The target was Doc toxin (death on curing protein) from Pseudomonadota.

Target sequence: MTAHWTLKARHRLQQLYDHIAKDQPENAQRFVDRLTRRADALAAHPLVGQMVEQYQREDIREVYEGHYRMIYRVLSDHIDILTVRHGARLLPERLRNL

Starting nanobody, numbered sequentially rather than by an antibody scheme: EVQLVESGGGLVQPGGSLRLSCAASGGPISRYNIGWFRQAPGKEREFVAAINPSGTITAYADSVKGRFTISADNSKNTAYLQMNSLKPEDTAVYYCAKYDSGGTPDWGQGTLVTVSS

Predicted complex (target, then binder):
């Protein structure tokens, strides 16, 4: 079972990388590696995250990596990483705007 | 506290079928996400299949999709892994696990499946 990053999730990851890399490119790479390793670990335990209560869908789940919220969808043969965002940010009301 | 016991392993020819059982005691299995994992000699334990408490979400490893089916019967307090079209590479000790809200898997003792070539 594998983790797939959606286009939006990859864009968000790139934005986080670019922000850190302005001053500290090695720290930016370590941060991305940490999130990527967490996503791969989720594929080994796809139901480990809790349902995102706001969306009330059992296939939409979350884990935290540090202060960042990784929100993912469970499919039959893979997971999709939908977004990575700071845990203090409010989620959009509708799942499609995530 | 809930304990899990796997059973149903054995020796089977390639192309054969087995059904593994994961019986829960000390509480309802329906409170947990349940996963099946396997470990071949000299390899790391790998994900096989998972099912949520309501049975509405299932997930499978690519290597078993279409051949294996996870299910649960809450009246018998048992989860199952139906394994069809077995191959020699399916030879492993199979474990079931439960997850609580903290996400730490709690393992059963395992059951050996041997698929002879």
């Amino acid at each position: 079972m594998t983790a797939h990053w959606t286009l939006k999730a990859r864009h968000r990851l790139q934005q986080l990388y670019d922000h850190i890399a302005k001053d500290q490119p090695e720290n930016a790479q370590r941060f991305v590696d940490r999130l990527t390793r967490r996503a791969d670990a989720l594929a080994a335990h796809p139901l480990v995250g809790q349902m995102v209560e706001q969306y009330q869908r059992e296939d939409i789940r979350e884990v935290y990596e540090g202060h960042y919220r990784m929100i993912y969808r469970v499919l039959s043969d893979h997971i999709d990483i939908l977004t990575v965002r700071h845990g203090a940010r409010l989620l959009p009301e509708r799942l499609r705007n995530l | 506290e809930v304990q899990l016991v796997e059973s149903g392993g054995g020796l089977v020819q390639p192309g054969g079928s087995l059904r593994l059982s994961c019986a829960a005691s000390g509480g309802p299995i329906s409170r947990y996400n349940i996963g099946w994992f396997r470990q071949a000699p000299g390899k790391e334990r790998e994900f096989v299949a998972a099912i949520n408490p309501s049975g509405t979400i299932t997930a499978y490893a690519d290597s078993v999709k279409g051949r294996f089916t996870i299910s649960a019967d809450n009246s018998k307090n048992t989860a199952y892994l139906q394994m069809n079209s077995l191959k020699p590479e399916d030879t492993a000790v199979y474990y079931c696990a439960k997850y609580d809200s903290g996400g730490t898997p709690d393992w059963g003792q395992g059951t050996l499946v041997t698929v002879s070539s």

All structures and outcomes below were computational predictions, not laboratory measurements.

## Candidate 1

N33Q/I51V/N52G was a poorer predicted binder than the starting nanobody, which served as the first template. In the template, Asn33 of CDR1 lay against target Leu47 and hydrogen-bonded to its backbone. In CDR2, Ile51 grazed Leu47 and Asn52 hydrogen-bonded to target Glu58. The candidate could not be placed reliably, so the loss of a polar side chain at 52 was only a possible cause.

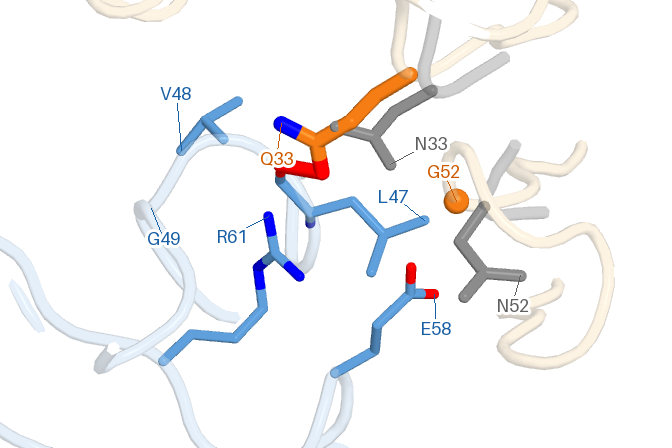
N33Q/N52G, with old side chains in gray, new ones in orange, and target Leu47, Val48, Gly49, Glu58 and Arg61 in blue. Here and below, any dashes link polar atoms that lie close in one sampled model; a bond that most other predictions lack is treated as absent in the text.

## Candidate 2

A50I/S54K/Y99D was predicted to destabilize the complex. Binder Ala50 had rested on target Leu47, Ser54 had hydrogen-bonded to target Glu58, and Tyr99 of CDR3 had covered target His45 and Val48 while bonding to the histidine. No dependable arrangement emerged, but a small, charged aspartate seemed unlikely to replace the tyrosine ring.

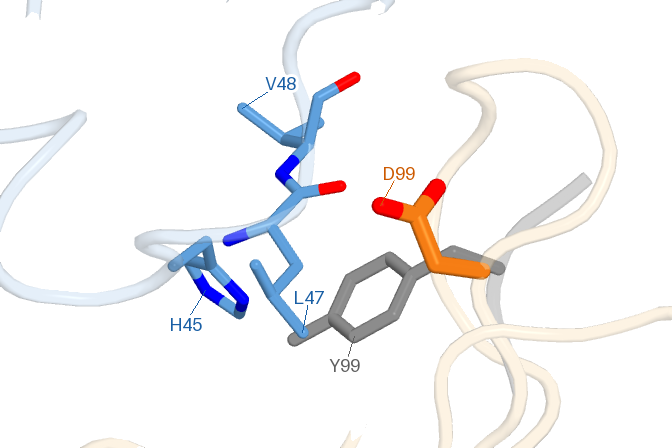
Y99D laid onto the template's pose, with target His45, Leu47 and Val48.

## Candidate 3

The CDR2 changes I51M/N52Y/I57V gave a poorer predicted binder. Binder Ile57 had spanned target Glu58, Asp59 and Val74, whereas Ile51 was marginal to the interface. The new contacts were uncertain, although tyrosine may have been too bulky to reproduce the bond from Asn52 to Glu58.

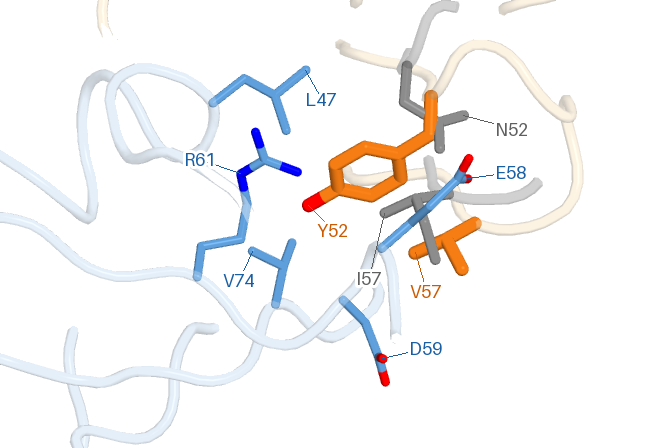
N52Y/I57V beside target Leu47, Glu58, Asp59, Arg61 and Val74.

## Candidate 4

A50K/S54D was predicted to destabilize the complex. Lysine put a long, charged chain where alanine had met hydrophobic target Leu47, and aspartate put a negative charge where serine had bonded to acidic target Glu58. Either mismatch could have been responsible, but the model gave no trustworthy geometry to check.

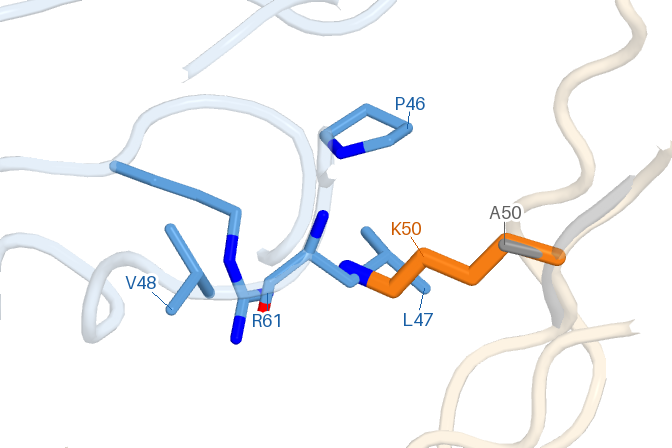
A50K laid onto the template's pose, with target Pro46, Leu47, Val48 and Arg61.

## Candidate 5

With N33S/Y99H/S101Q, the nanobody became a poorer predicted binder. The replaced residues had engaged one target loop: Asn33 at Leu47, Tyr99 at His45 and Val48, and Ser101, through its backbone, at Gln50. Histidine may have lacked the reach of tyrosine, although the binding mode was unresolved and no change was isolated.

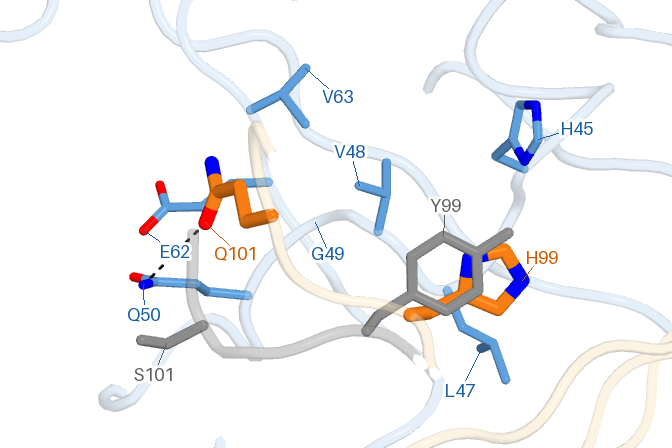
Y99H/S101Q with nearby target residues, including His45, Val48 and Gln50.

## Candidate 6

S101R left predicted binding essentially unchanged. The backbone hydrogen bond from binder Ser101 to target Gln50 gave way to one from the arginine. Exchanging one bond for another to the same partner apparently offered little, and the template was retained.

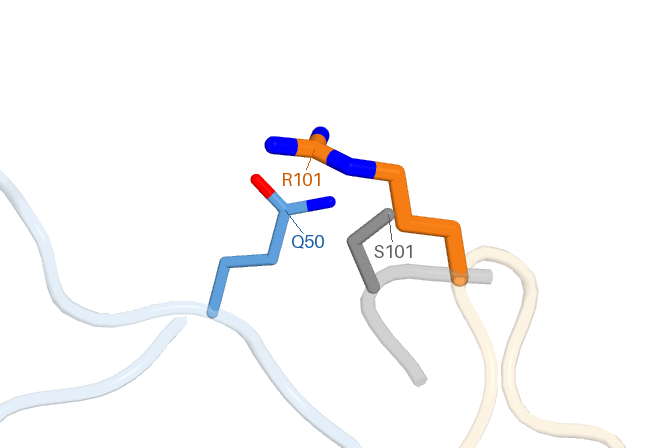
S101R beside target Gln50.

## Candidate 7

N33P/Y99L was a poorer predicted binder. Both new side chains were nonpolar, so neither could form the hydrogen bonds that Asn33 had made to the backbone of target Leu47 and Tyr99 to target His45. Without a reliable model of the complex, this candidate alone could not show which change mattered.

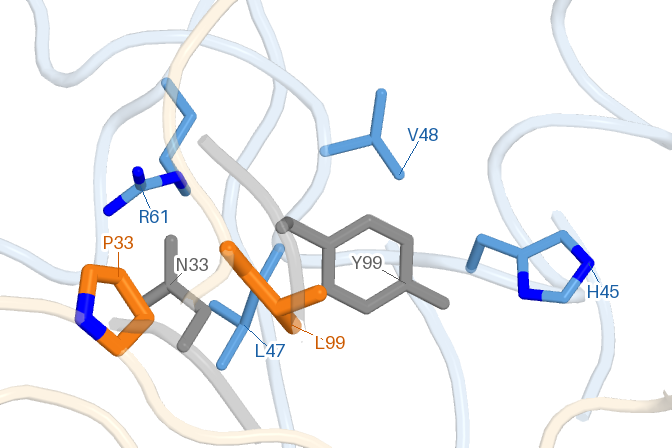
N33P/Y99L with target His45, Leu47, Val48 and Arg61.

## Candidate 8

The combination N52G/A59L/Y99F was predicted to destabilize the complex. It removed the side chain that bonded to target Glu58, enlarged the CDR2 alanine lying against target Met1, and deleted the hydroxyl of the tyrosine that bonded to target His45. The binder's position was uncertain, but keeping an aromatic ring at 99 was not sufficient in this combination.

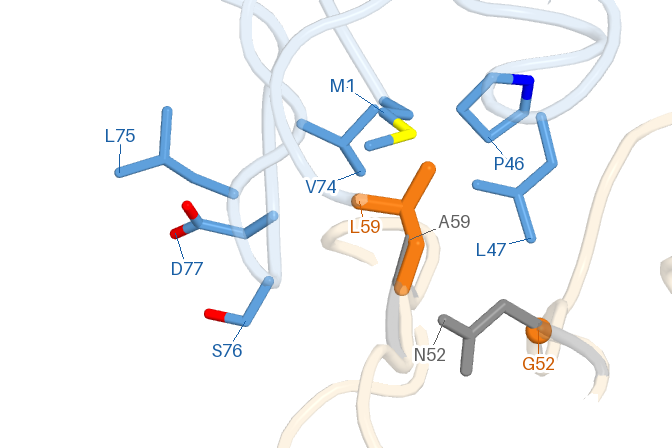
N52G/A59L laid onto the template's pose, with target residues including Met1, Leu47 and Val74.

## Candidate 9

A59W/Y99Q produced a poorer predicted binder. Tryptophan may have crowded the site beside target Met1 that alanine had occupied, while glutamine offered no ring to lay over target His45 and Val48. Both explanations remained inferences because the new contacts could not be established.

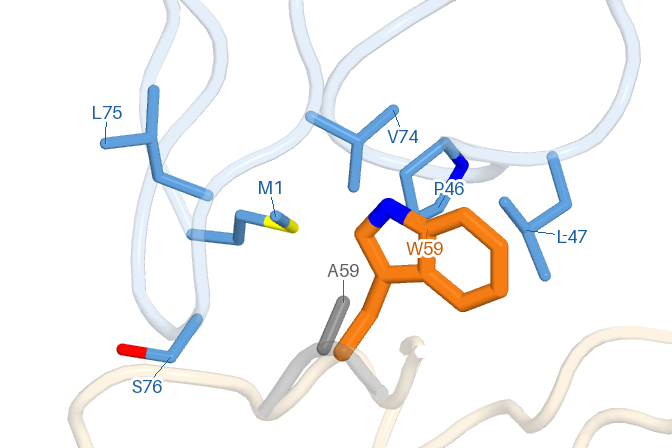
A59W laid onto the template's pose, with target residues including Met1, Pro46 and Ser76.

## Candidate 10

N52S/D100S/S101R was a better predicted binder and became the template. Binder Ser52 kept the hydrogen bond to target Glu58 and also packed against it, and the backbone of binder Ser54 gained a bond to the same glutamate. Binder Asn33 traded its bond to the Leu47 backbone for one to target Arg61. In CDR3, position 100 had no persistent contact before or after, and Arg101 only brushed target Gln50. The shorter serine may have let CDR2 settle around Glu58, although its contribution was not isolated.

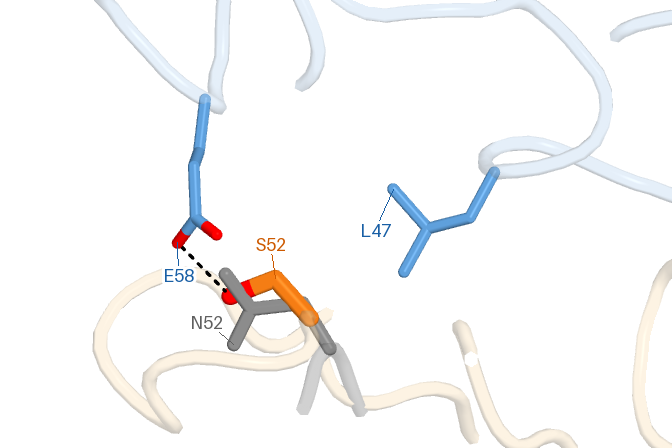
N52S beside target Leu47 and Glu58.

## Candidate 11

The reversion R101S was predicted to stabilize the complex and was carried forward. Serine hydrogen-bonded to target Gln50, which arginine had hardly touched, suggesting that a short polar residue fitted better in this background. The template now differed from the start only by N52S/D100S, so that pair improved the prediction without help from the arginine.

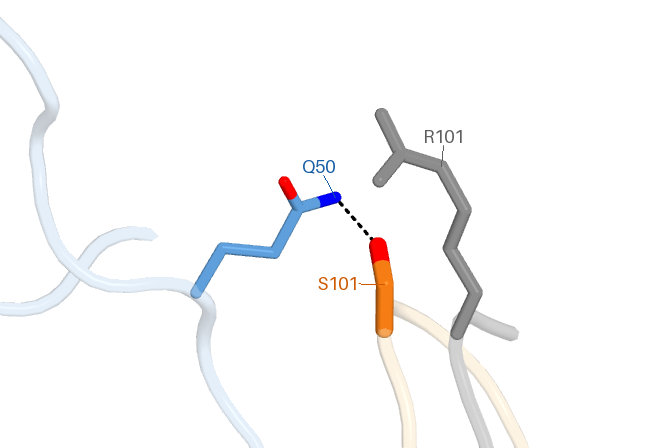
R101S beside target Gln50.

## Candidate 12

I57T/S101Q made no appreciable difference to predicted binding and was not adopted. Binder Thr57 still lay against target Asp59 and Val74 but lost the packing on Glu58, and Gln101 replaced the bond to target Gln50 with a glancing contact. Neither lost interaction appeared essential.

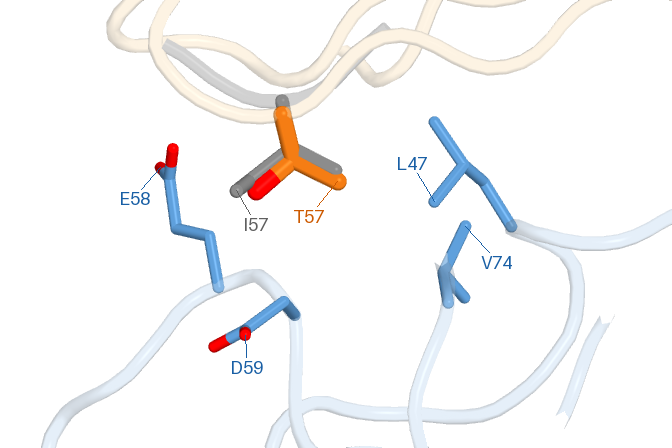
I57T with target Leu47, Glu58, Asp59 and Val74.

## Candidate 13

N33D/S52R was predicted to destabilize the complex severely. In the template, Asn33 had touched target Leu47 and bonded to target Arg61, while Ser52 had fitted against target Glu58. Although the new charges nominally complemented Arg61 and Glu58, no credible pose was found. Arginine may have been too large for the serine's site, or aspartate unfavorable next to the leucine.

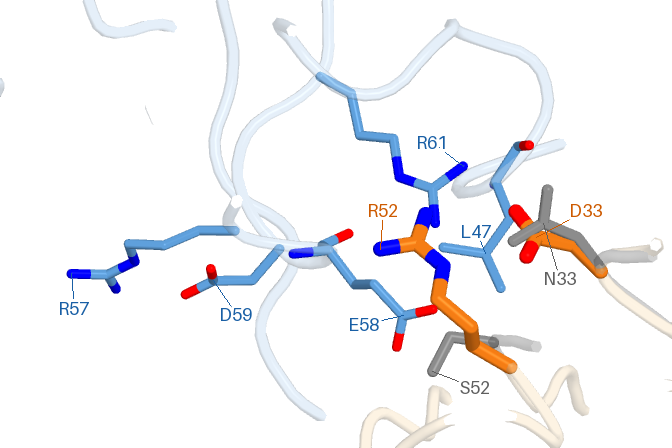
N33D/S52R laid onto the template's pose, with target Leu47, Arg57, Glu58, Asp59 and Arg61.

## Candidate 14

P53H/G55R, in CDR2, gave a poorer predicted binder. Pro53 had only skimmed target Glu58 and Arg61, whereas His53 hydrogen-bonded to Glu58. Position 55 made no lasting contact as either residue. Elsewhere, the binder lost the Asn33 bond to Arg61, the Ser52 packing on Glu58 and the Ser54 backbone bond to Glu58. Replacing proline and glycine may have reshaped the loop at a cost that the new bond could not repay.

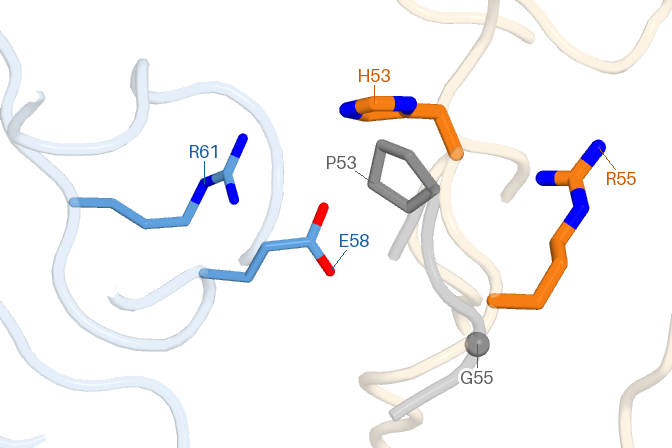
P53H/G55R beside target Glu58 and Arg61.

## Candidate 15

N33P/I57V was predicted to stabilize the complex, and both changes entered the template. Binder Pro33 stayed against target Leu47 but gave up the bond to target Arg61, while Val57 preserved the contacts with target Glu58, Asp59 and Val74. The contacts did not explain the gain, though proline may have stiffened CDR1 or suited the nonpolar leucine. These changes had appeared separately in candidates 7 and 3, whose poorer outcomes may therefore have reflected the accompanying changes or the earlier template.

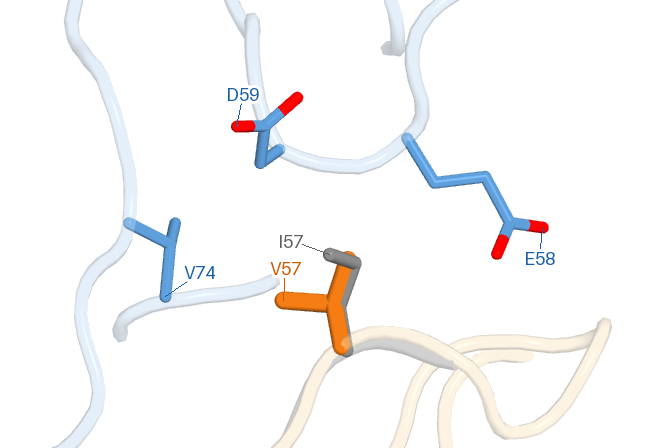
I57V with target Glu58, Asp59 and Val74.

## Candidate 16

G103L, in CDR3, was a poorer predicted binder. Glycine had lightly touched target Val48, and leucine added only a faint contact with target Arg38, while binder Pro105 gained packing against target His45. The added contacts did not account for the decline, which might have reflected a backbone shape that favored glycine.

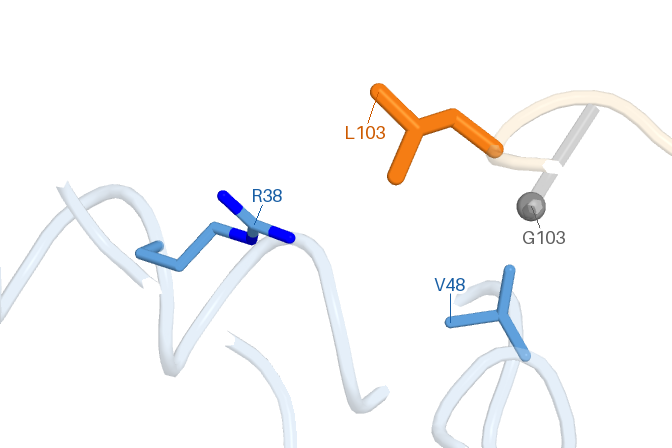
G103L beside target Arg38 and Val48.

## Candidate 17

A50I/I51Y/G55Y was a far poorer predicted binder. Ala50 had sat against target Leu47, with Ile51 at the edge of that leucine and Gly55 at the edge of target Glu58. All three changes added bulk to CDR2, which plausibly prevented a close approach, although the candidate could not be positioned with confidence.

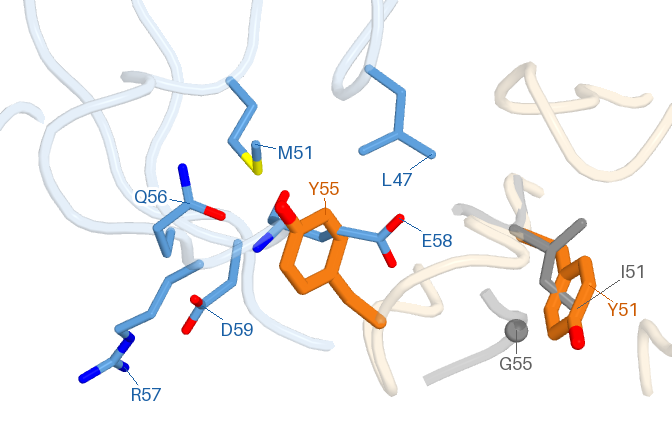
I51Y/G55Y laid onto the template's pose, with target residues including Leu47, Arg57 and Glu58.

## Final design and target preferences

The best design was candidate 15, which carried N33P/N52S/I57V/D100S. It was a far better predicted binder than the starting nanobody, and its interface was modelled with moderate confidence.

Final sequence: EVQLVESGGGLVQPGGSLRLSCAASGGPISRYPIGWFRQAPGKEREFVAAISPSGTVTAYADSVKGRFTISADNSKNTAYLQMNSLKPEDTAVYYCAKYSSGGTPDWGQGTLVTVSS

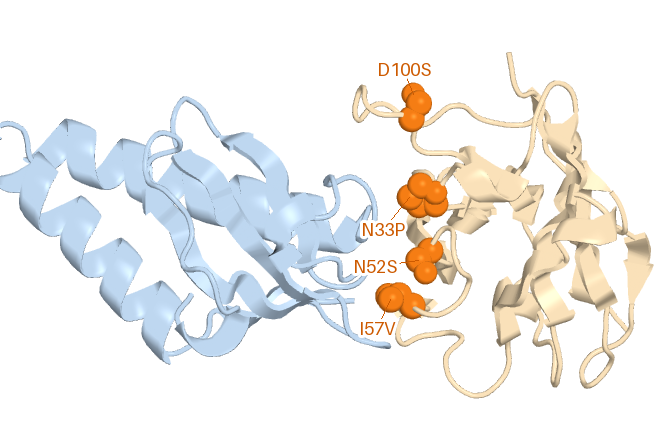
The final complex, with the target in pale blue, the binder in pale orange and side chains that differ from the start as orange spheres.

The predictions favored compact binder residues around target Leu47 and Glu58. Nonpolar Pro33 and Ala50 met the leucine, while the small polar residues Ser52, Ser54 and Thr56 hydrogen-bonded to the glutamate. Position 57 accommodated a beta-branched side chain against target Asp59 and Val74, with valine in the best design.

Aromatic binder residues covered the neighboring surface: Phe37 and Tyr99 at target His45, and Phe47 at target Met1, Ala44 and Pro46. Binder Ala59 also met Met1, Tyr60 formed a backbone bond with target Ser76, and Lys65 bonded to Ser76 and formed a salt bridge with target Asp77. The framework positions were never varied, including Asp62, whose like charge lay near Asp77.

The predictions favored keeping Tyr99, Gly103 and the Pro53 and Gly55 pair. They disfavored glycine at 52 and bulky or charged replacements at 50, 52, 54 and 59, although most of this evidence came from combined changes. Overall, a close fit of small CDR side chains appeared to matter more for predicted binding than extra contacts or nominally complementary charges.